The starting design is a nanobody against TehB, a tellurite resistance protein from Enterobacteriaceae.

Target: MLRIPENFVHSRSTPFWNQDTAPKALFTHHNTKAHVYGRLSVMQGAVRYFGFPDGDATEPDVEVVIEAGSFGISPPQKWHRIEPVDRRYLFQYRFLRRSRCHP

Starting nanobody: EVQLVESGGGLVQTGDSLRLSCAASGSISSDDDMAWFRQAPGKQRELVARVFEGDRIYYADFAKVRFTISRDTAKQTVYLQMSSLRPEDTAVYYCAVYKLSGQYWGQGTQVTVSS

Folding the sequences together gives this model.
């Protein structure tokens, strides 16, 4: 399992997304900014996560099913999409960003 | 590392109440989420309730009316108060804690509800 570095802190959380409310963009290629980790928590059903080596890739380099009670970590800038495994589902993203110090 | 120990399970009758407790050894902060899941034989593990940061709570539909999750961060404990128990609530109940990169699970406590 990927680890989020200890110098990353909670930034914000999304609403709880279900089959009626989830934004369509989550099911197409998207990524986070350079210093932002996403943590995808699944609370009901299961969700498949596909990671890609870049935004134009058609073949994933990561494929994992995230079941209820588990979470997945999407590293900064990692192109990915998700796909529901079950018709009914519930999940939330939590975003974490690096605390920065300037020299 | 966090170790979790559930307690409070047992054999009860339909209509009874039970209170489950989950004690954590190790550091738990108000930023950690805590949850109860259950698993009956031959079924998938399912969420019962989860407490998020800021004490936001989500309940599964079957639990909304009859179950209450609460936590005491100072005592490093999460509770599940179960009321009006039914035979279909028979399951092993698991406590979970979600930290930044890790998730930790207890070994479970059996709840058996006889008709």
């Amino acid at each position: 399992m990927l680890r989020i570095p200890e110098n990353f802190v909670h930034s914000r959380s999304t609403p709880f997304w279900n089959q009626d409310t989830a934004p369509k963009a989550l099911f197409t290629h998207h990524n986070t900014k350079a210093h932002v980790y996403g943590r995808l928590s699944v609370m009901q059903g299961a969700v498949r996560y596909f990671g890609f080596p870049d935004g134009d890739a058609t073949e994933p380099d990561v494929e994992v099913v995230i079941e209820a009670g588990s979470f997945g970590i999407s590293p900064p800038q990692k192109w990915h999409r998700i796909e529901p495994v079950d018709r009914r589902y519930l999940f939330q993203y939590r975003f974490l960003r690096r605390s920065r110090c300037h020299p | 590392e966090v170790q979790l120990v559930e307690s409070g399970g047992g054999l009860v009758q339909t209509g009874d109440s039970l209170r489950l407790s989950c004690a954590a050894s190790g550091s738990i902060s108000s930023d950690d989420d805590m949850a109860w899941f259950r698993q009956a034989p031959g079924k998938q593990r399912e969420l019962v309730a989860r407490v998020f940061e800021g004490d936001r709570i989500y309940y599964a539909d079957f639990a909304k009316v009859r179950f209450t999750i609460s936590r005491d961060t100072a005592k490093q404990t999460v509770y599940l108060q179960m009321s009006s128990l039914r035979p279909e609530d028979t399951a092993v109940y698991y406590c979970a804690v979600y930290k930044l990169s890790g998730q930790y699970w207890g070994q479970g406590t059996q709840v058996t509800v006889s008709s």

Numbering is sequential along each chain, not an antibody scheme, and residues belong to the binder unless assigned to the target. All structures and binding outcomes here are computed, not measured.

CDR3 lies along the target's R3, I4, R39 and F71. D33 in CDR1 and E53 in CDR2 form salt bridges with target R94, while F52 and Y58 rest against target F16 and L90. Framework residues F37, L47 and W105 cover target G69 and M43. This design is the first lead.

The first candidate changes Y to K at position 58 and Q to N at position 103. Its predicted affinity decreases sharply. No reliable pose emerges, so the new contacts are unknown. The larger original side chains touch target L90 and F71, and either may be missed.

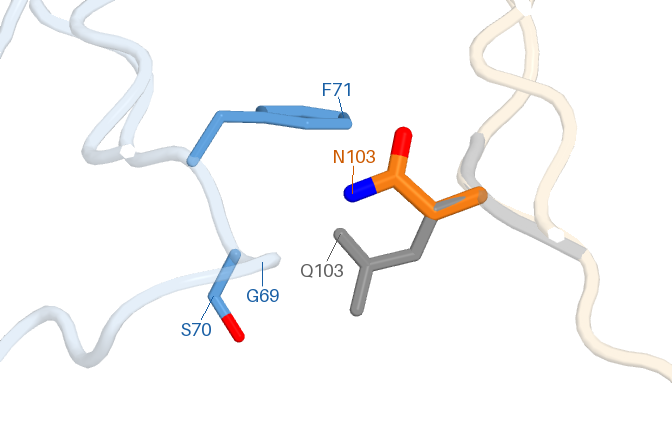
Q to N at 103, laid onto the earlier pose near target G69, S70 and F71, with the old side chain gray, the new orange and the target blue. Dashes in these pictures mark polar contacts in a single prediction; a bond that most other predictions lack is treated as absent in the text.

The next candidate has D to E at position 55 and G to D at position 102: predicted binding is up against the current lead. Position 55 makes no lasting contact either way. G102 only grazes target F71, whereas D102 forms a salt bridge with target R3, the likelier source of the gain. Both mutations carry forward.

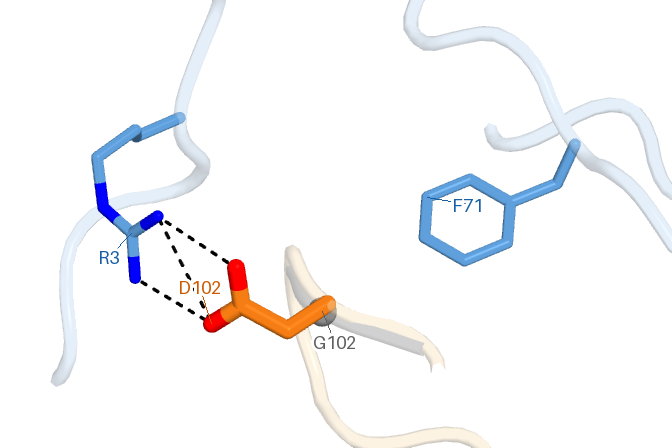
G to D at 102, with target R3 and F71.

With L to F at position 100 and D to E at position 102, the modelled interaction is severely undermined. L100 lies against target I4 and E6, and D102 pairs with target R3, but the candidate has no dependable pose. A rigid ring or a longer acid may fit poorly here.

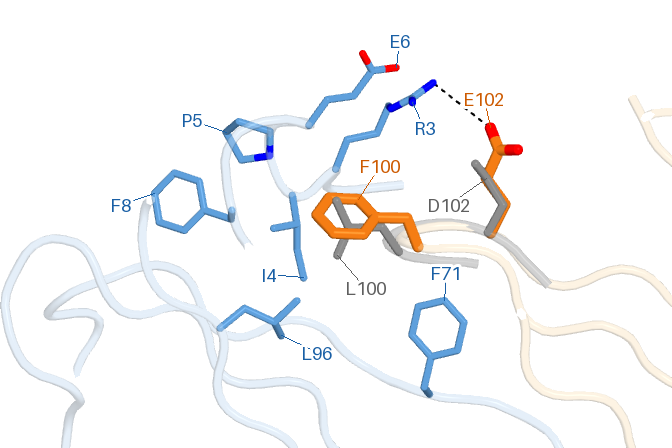
L to F at 100 and D to E at 102, with target R3, I4, E6 and L96.

When F to D at position 52 and S to Y at position 101 enter the current lead, predicted binding is weakened. D52 stays against target F16 and adds a hydrogen bond to target Q92, while Y101 keeps serine's bond to the target's I4 backbone. However, L100 loses its hold on target I4 and R39, perhaps displaced by its bulkier neighbour.

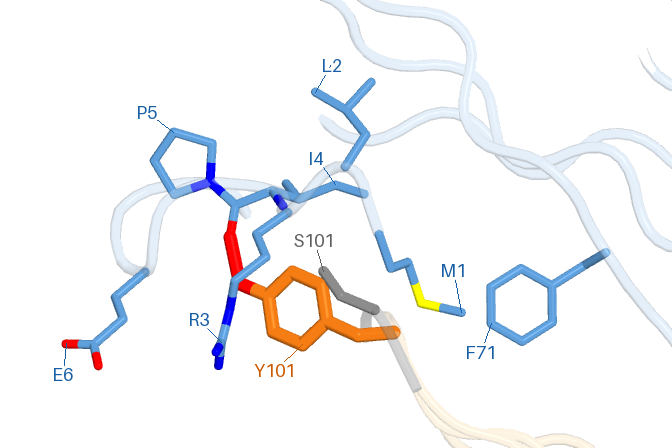
S to Y at 101, with target R3, I4 and E6.

The candidate with R to G at position 56 and L to R at position 100 is predicted to perform better than the current lead. Neither residue at 56 engages the target steadily. R100 keeps leucine's backbone bond to target R39 and adds hydrogen bonds to the backbone of target I4, P5 and F8. Arginine's reach and hydrogen-bond donors plausibly suit this loop's carbonyls. Both mutations are kept.

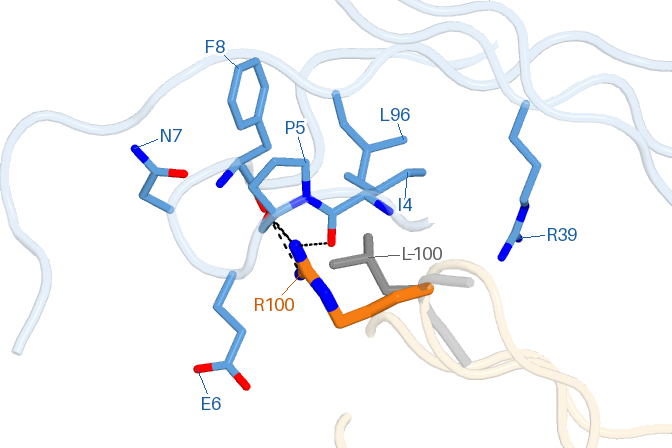
L to R at 100, with target I4, P5, F8 and R39.

With R to L at position 100 and Q to R at position 103, the candidate behaves as a badly compromised binder in the model. L100 trades arginine's bonds to the target loop for nonpolar contact with target I4 and L96. R103 keeps glutamine's contacts and adds a hydrogen bond to target S70, which apparently cannot compensate. D33 also loses a salt bridge to target R39.

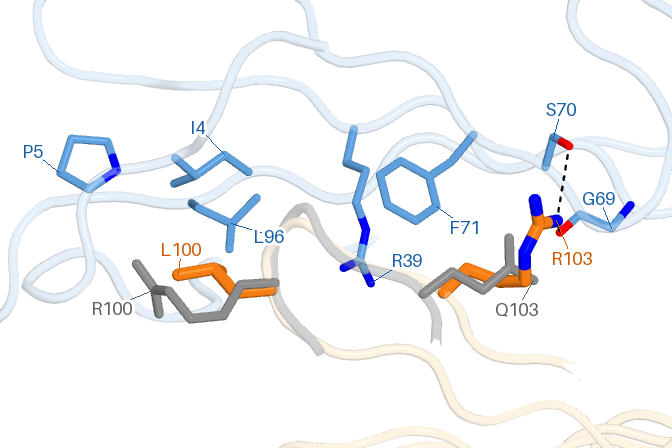
R to L at 100 and Q to R at 103, with target I4, P5, S70 and F71.

After Y to L at position 98 and S to W at position 101, predicted affinity decreases. Y98 bonds to the target's G69 backbone and leans on target F71, while L98 hardly reaches the target. W101 retains target R3 but loses serine's contacts with target I4 and I73, and the pose moves. Leucine may be too short and tryptophan too large.

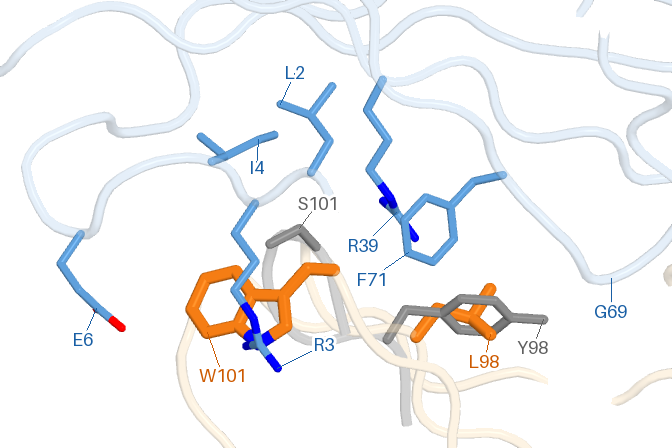
Y to L at 98 and S to W at 101, with target R3, I4, G69 and F71.

Next come Y to M at position 58 and D to Y at position 102: predicted binding is far below the current lead's. M58 touches target F16 and L90 but loses tyrosine's contact and backbone hydrogen bond with target M43. Y102 still hydrogen-bonds to target R3, but a neutral ring cannot form aspartate's salt bridge. Either loss could matter.

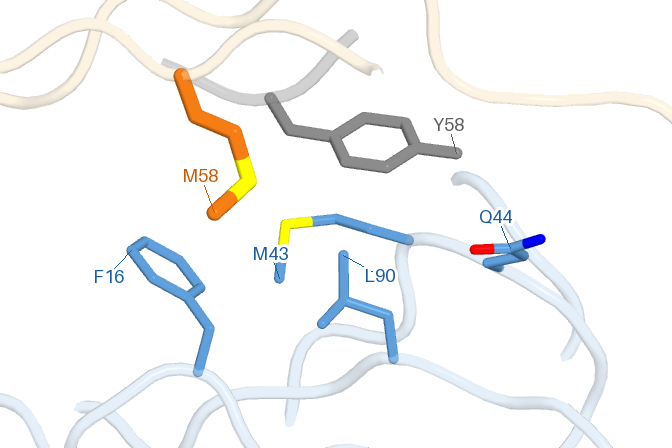
Y to M at 58, with target F16, M43 and L90.

With D to Q at position 33 and S to E at position 101, the computed interaction is greatly undermined. D33 pairs with target R39 and R94, whereas neutral Q33 only brushes target Q92 and R94. E101 gains a salt bridge to target R3 but leaves target I73, and the binder shifts. The new charge pair seems a poor trade for the old ones.

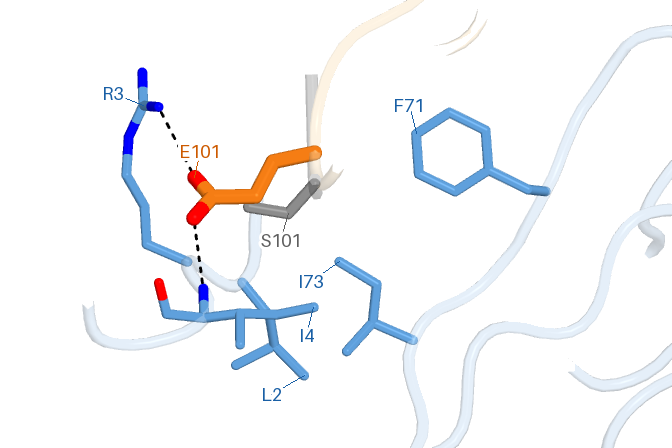
S to E at 101, with target R3, I4 and I73.

When E to G at position 53 and Y to F at position 98 are introduced, predicted binding is drastically weakened. Glycine removes the side chain resting on target H10, and phenylalanine lacks the hydroxyl that can bond to the target's G69 backbone. No trustworthy pose is available to separate the effects.

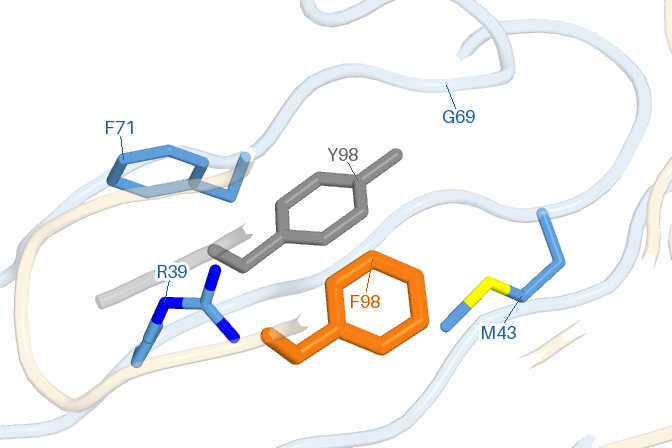
Y to F at 98, with target G69 and F71.

The candidate with D to L at position 33 and F to L at position 52 is expected to perform far worse than the current lead. The salt bridges to target R39 and R94 vanish, as does the ring's contact with target F16 and M43. Both leucines merely skim target R94 in an altered pose. This again suggests that the basic patch needs an acid at 33.

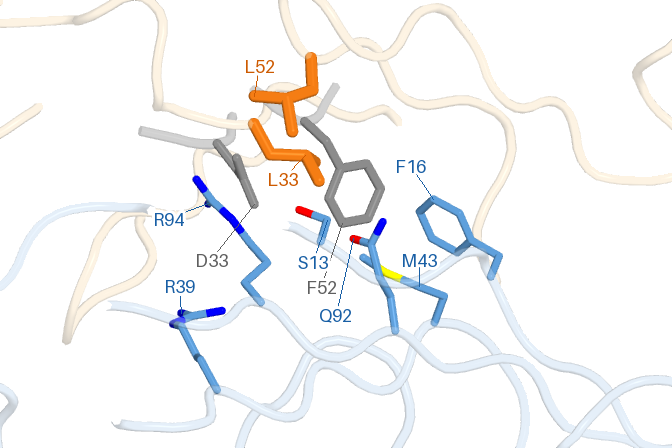
D to L at 33 and F to L at 52, with target F16, R39, M43 and R94.

With D to S at position 31 and R to G at position 100, the candidate behaves as a compromised binder in the prediction. S31 loses aspartate's backbone bond to target R94. G100 keeps the backbone bond to target R39 but has no side chain to reach target I4, P5 and F8, which may explain why the pose slips.

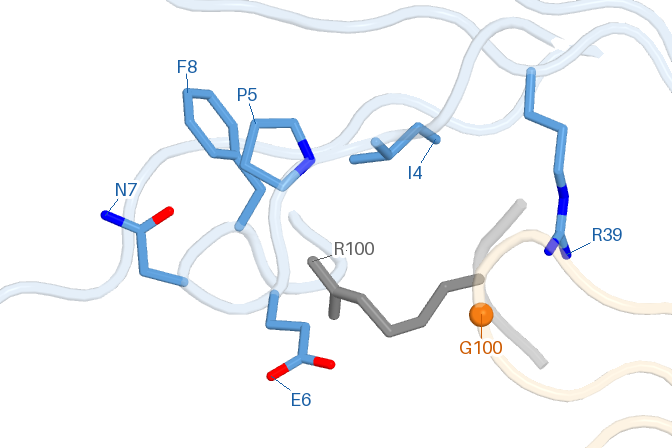
R to G at 100, with target I4, P5, F8 and R39.

After D to E at position 31 and S to T at position 101, predicted affinity falls steeply. E31 loses the backbone bond to target R94. T101 keeps serine's neighbours but hydrogen-bonds to target R3 instead of the target's I4 backbone. These modest changes do not readily explain so large a drop.

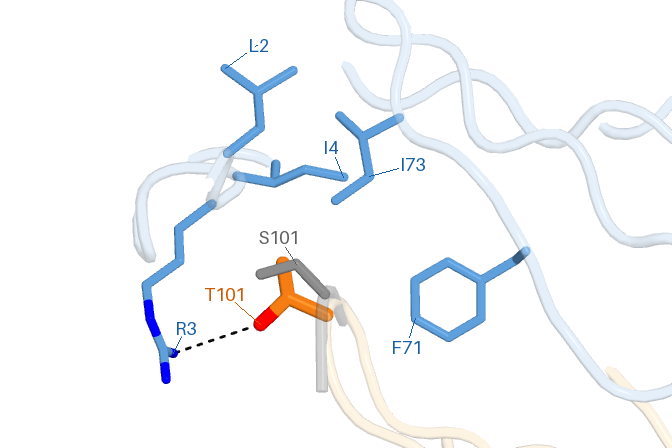
S to T at 101, with target R3, I4 and I73.

Another candidate has D to N at position 31 and E to L at position 53: predicted binding is roughly flat against the current lead. N31 preserves the backbone bond to target R94, and L53 sits against target H10 as glutamate does. Neither contact appears to need a charge. The lead is unchanged.

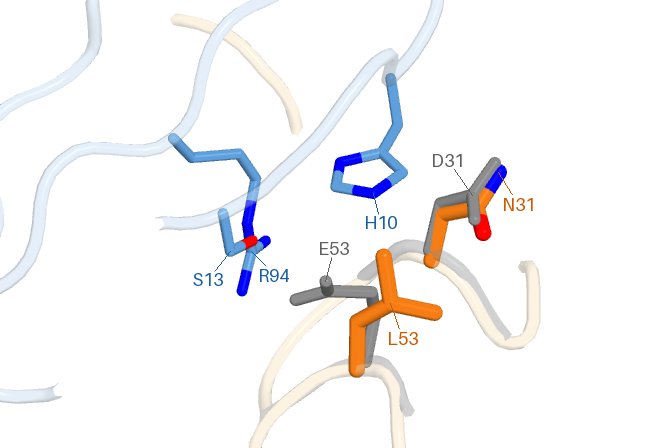
D to N at 31 and E to L at 53, with target H10 and R94.

With E to D at position 53 and Y to F at position 98, the predicted interaction is reinforced. The shorter D53 leaves target H10 for a hydrogen bond to target S13 and a salt bridge with target R94. F98 stays against target F71 without the bond to target G69. In the framework, Q44 gains a bond to target D86, and L47 a backbone bond to target M43. The earlier F98 candidate differs only in having G53, so aspartate appears decisive between the two. Both mutations carry forward.

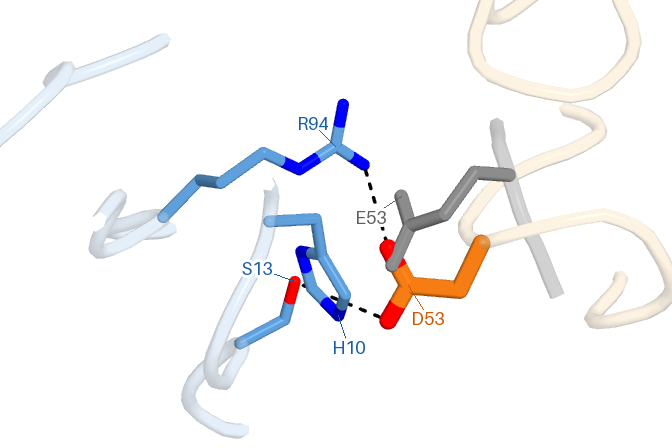
E to D at 53, with target H10, S13 and R94.

When F to L at position 98 and D to Y at position 102 are introduced, predicted binding is greatly weakened. L98 loses target F71, and Y102 touches target R3 without a salt bridge. Each residue has appeared in an earlier losing candidate, which suggests that the ring at 98 and the acid at 102 matter, though neither is tested alone.

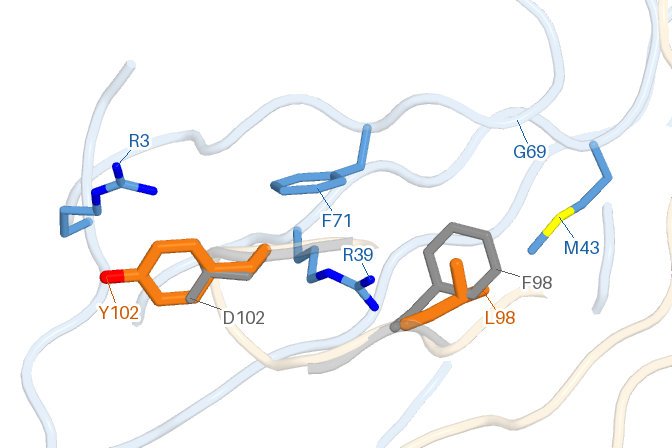
F to L at 98 and D to Y at 102, with target R3 and F71.

The best design carries D53, E55, G56, F98, R100 and D102. It is predicted to bind far better than the start, with a confidently modelled interface.

Final nanobody: EVQLVESGGGLVQTGDSLRLSCAASGSISSDDDMAWFRQAPGKQRELVARVFDGEGIYYADFAKVRFTISRDTAKQTVYLQMSSLRPEDTAVYYCAVFKRSDQYWGQGTQVTVSS

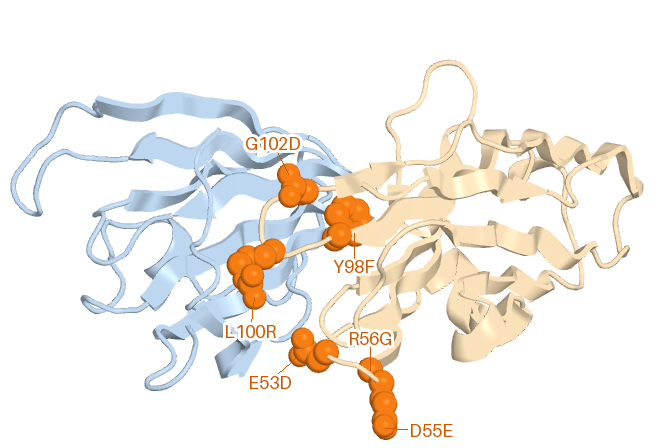
The final complex, with the target pale blue, the binder pale orange and side chains that differ from the start as orange spheres.

The predictions favor short acids facing this target's arginines: D33 and D53 at target R94, and D102 at target R3. They favor arginine at 100 to bond with the backbone of the target's N-terminal segment, beside a small serine at 101. Aromatic rings suit 52 and 58, over target F16 and L90, and 98, against target F71. Q103 also meets target F71, while the framework covers target M43 and G69.

They disfavor neutral residues at 33, tyrosine or glutamate at 102, leucine at 98, glycine at 53 or 100, and larger side chains at 101. An added hydrogen bond or salt bridge often accompanies a worse prediction when established contacts are lost. Because the mutations come in pairs, most of these single-position preferences remain inferences.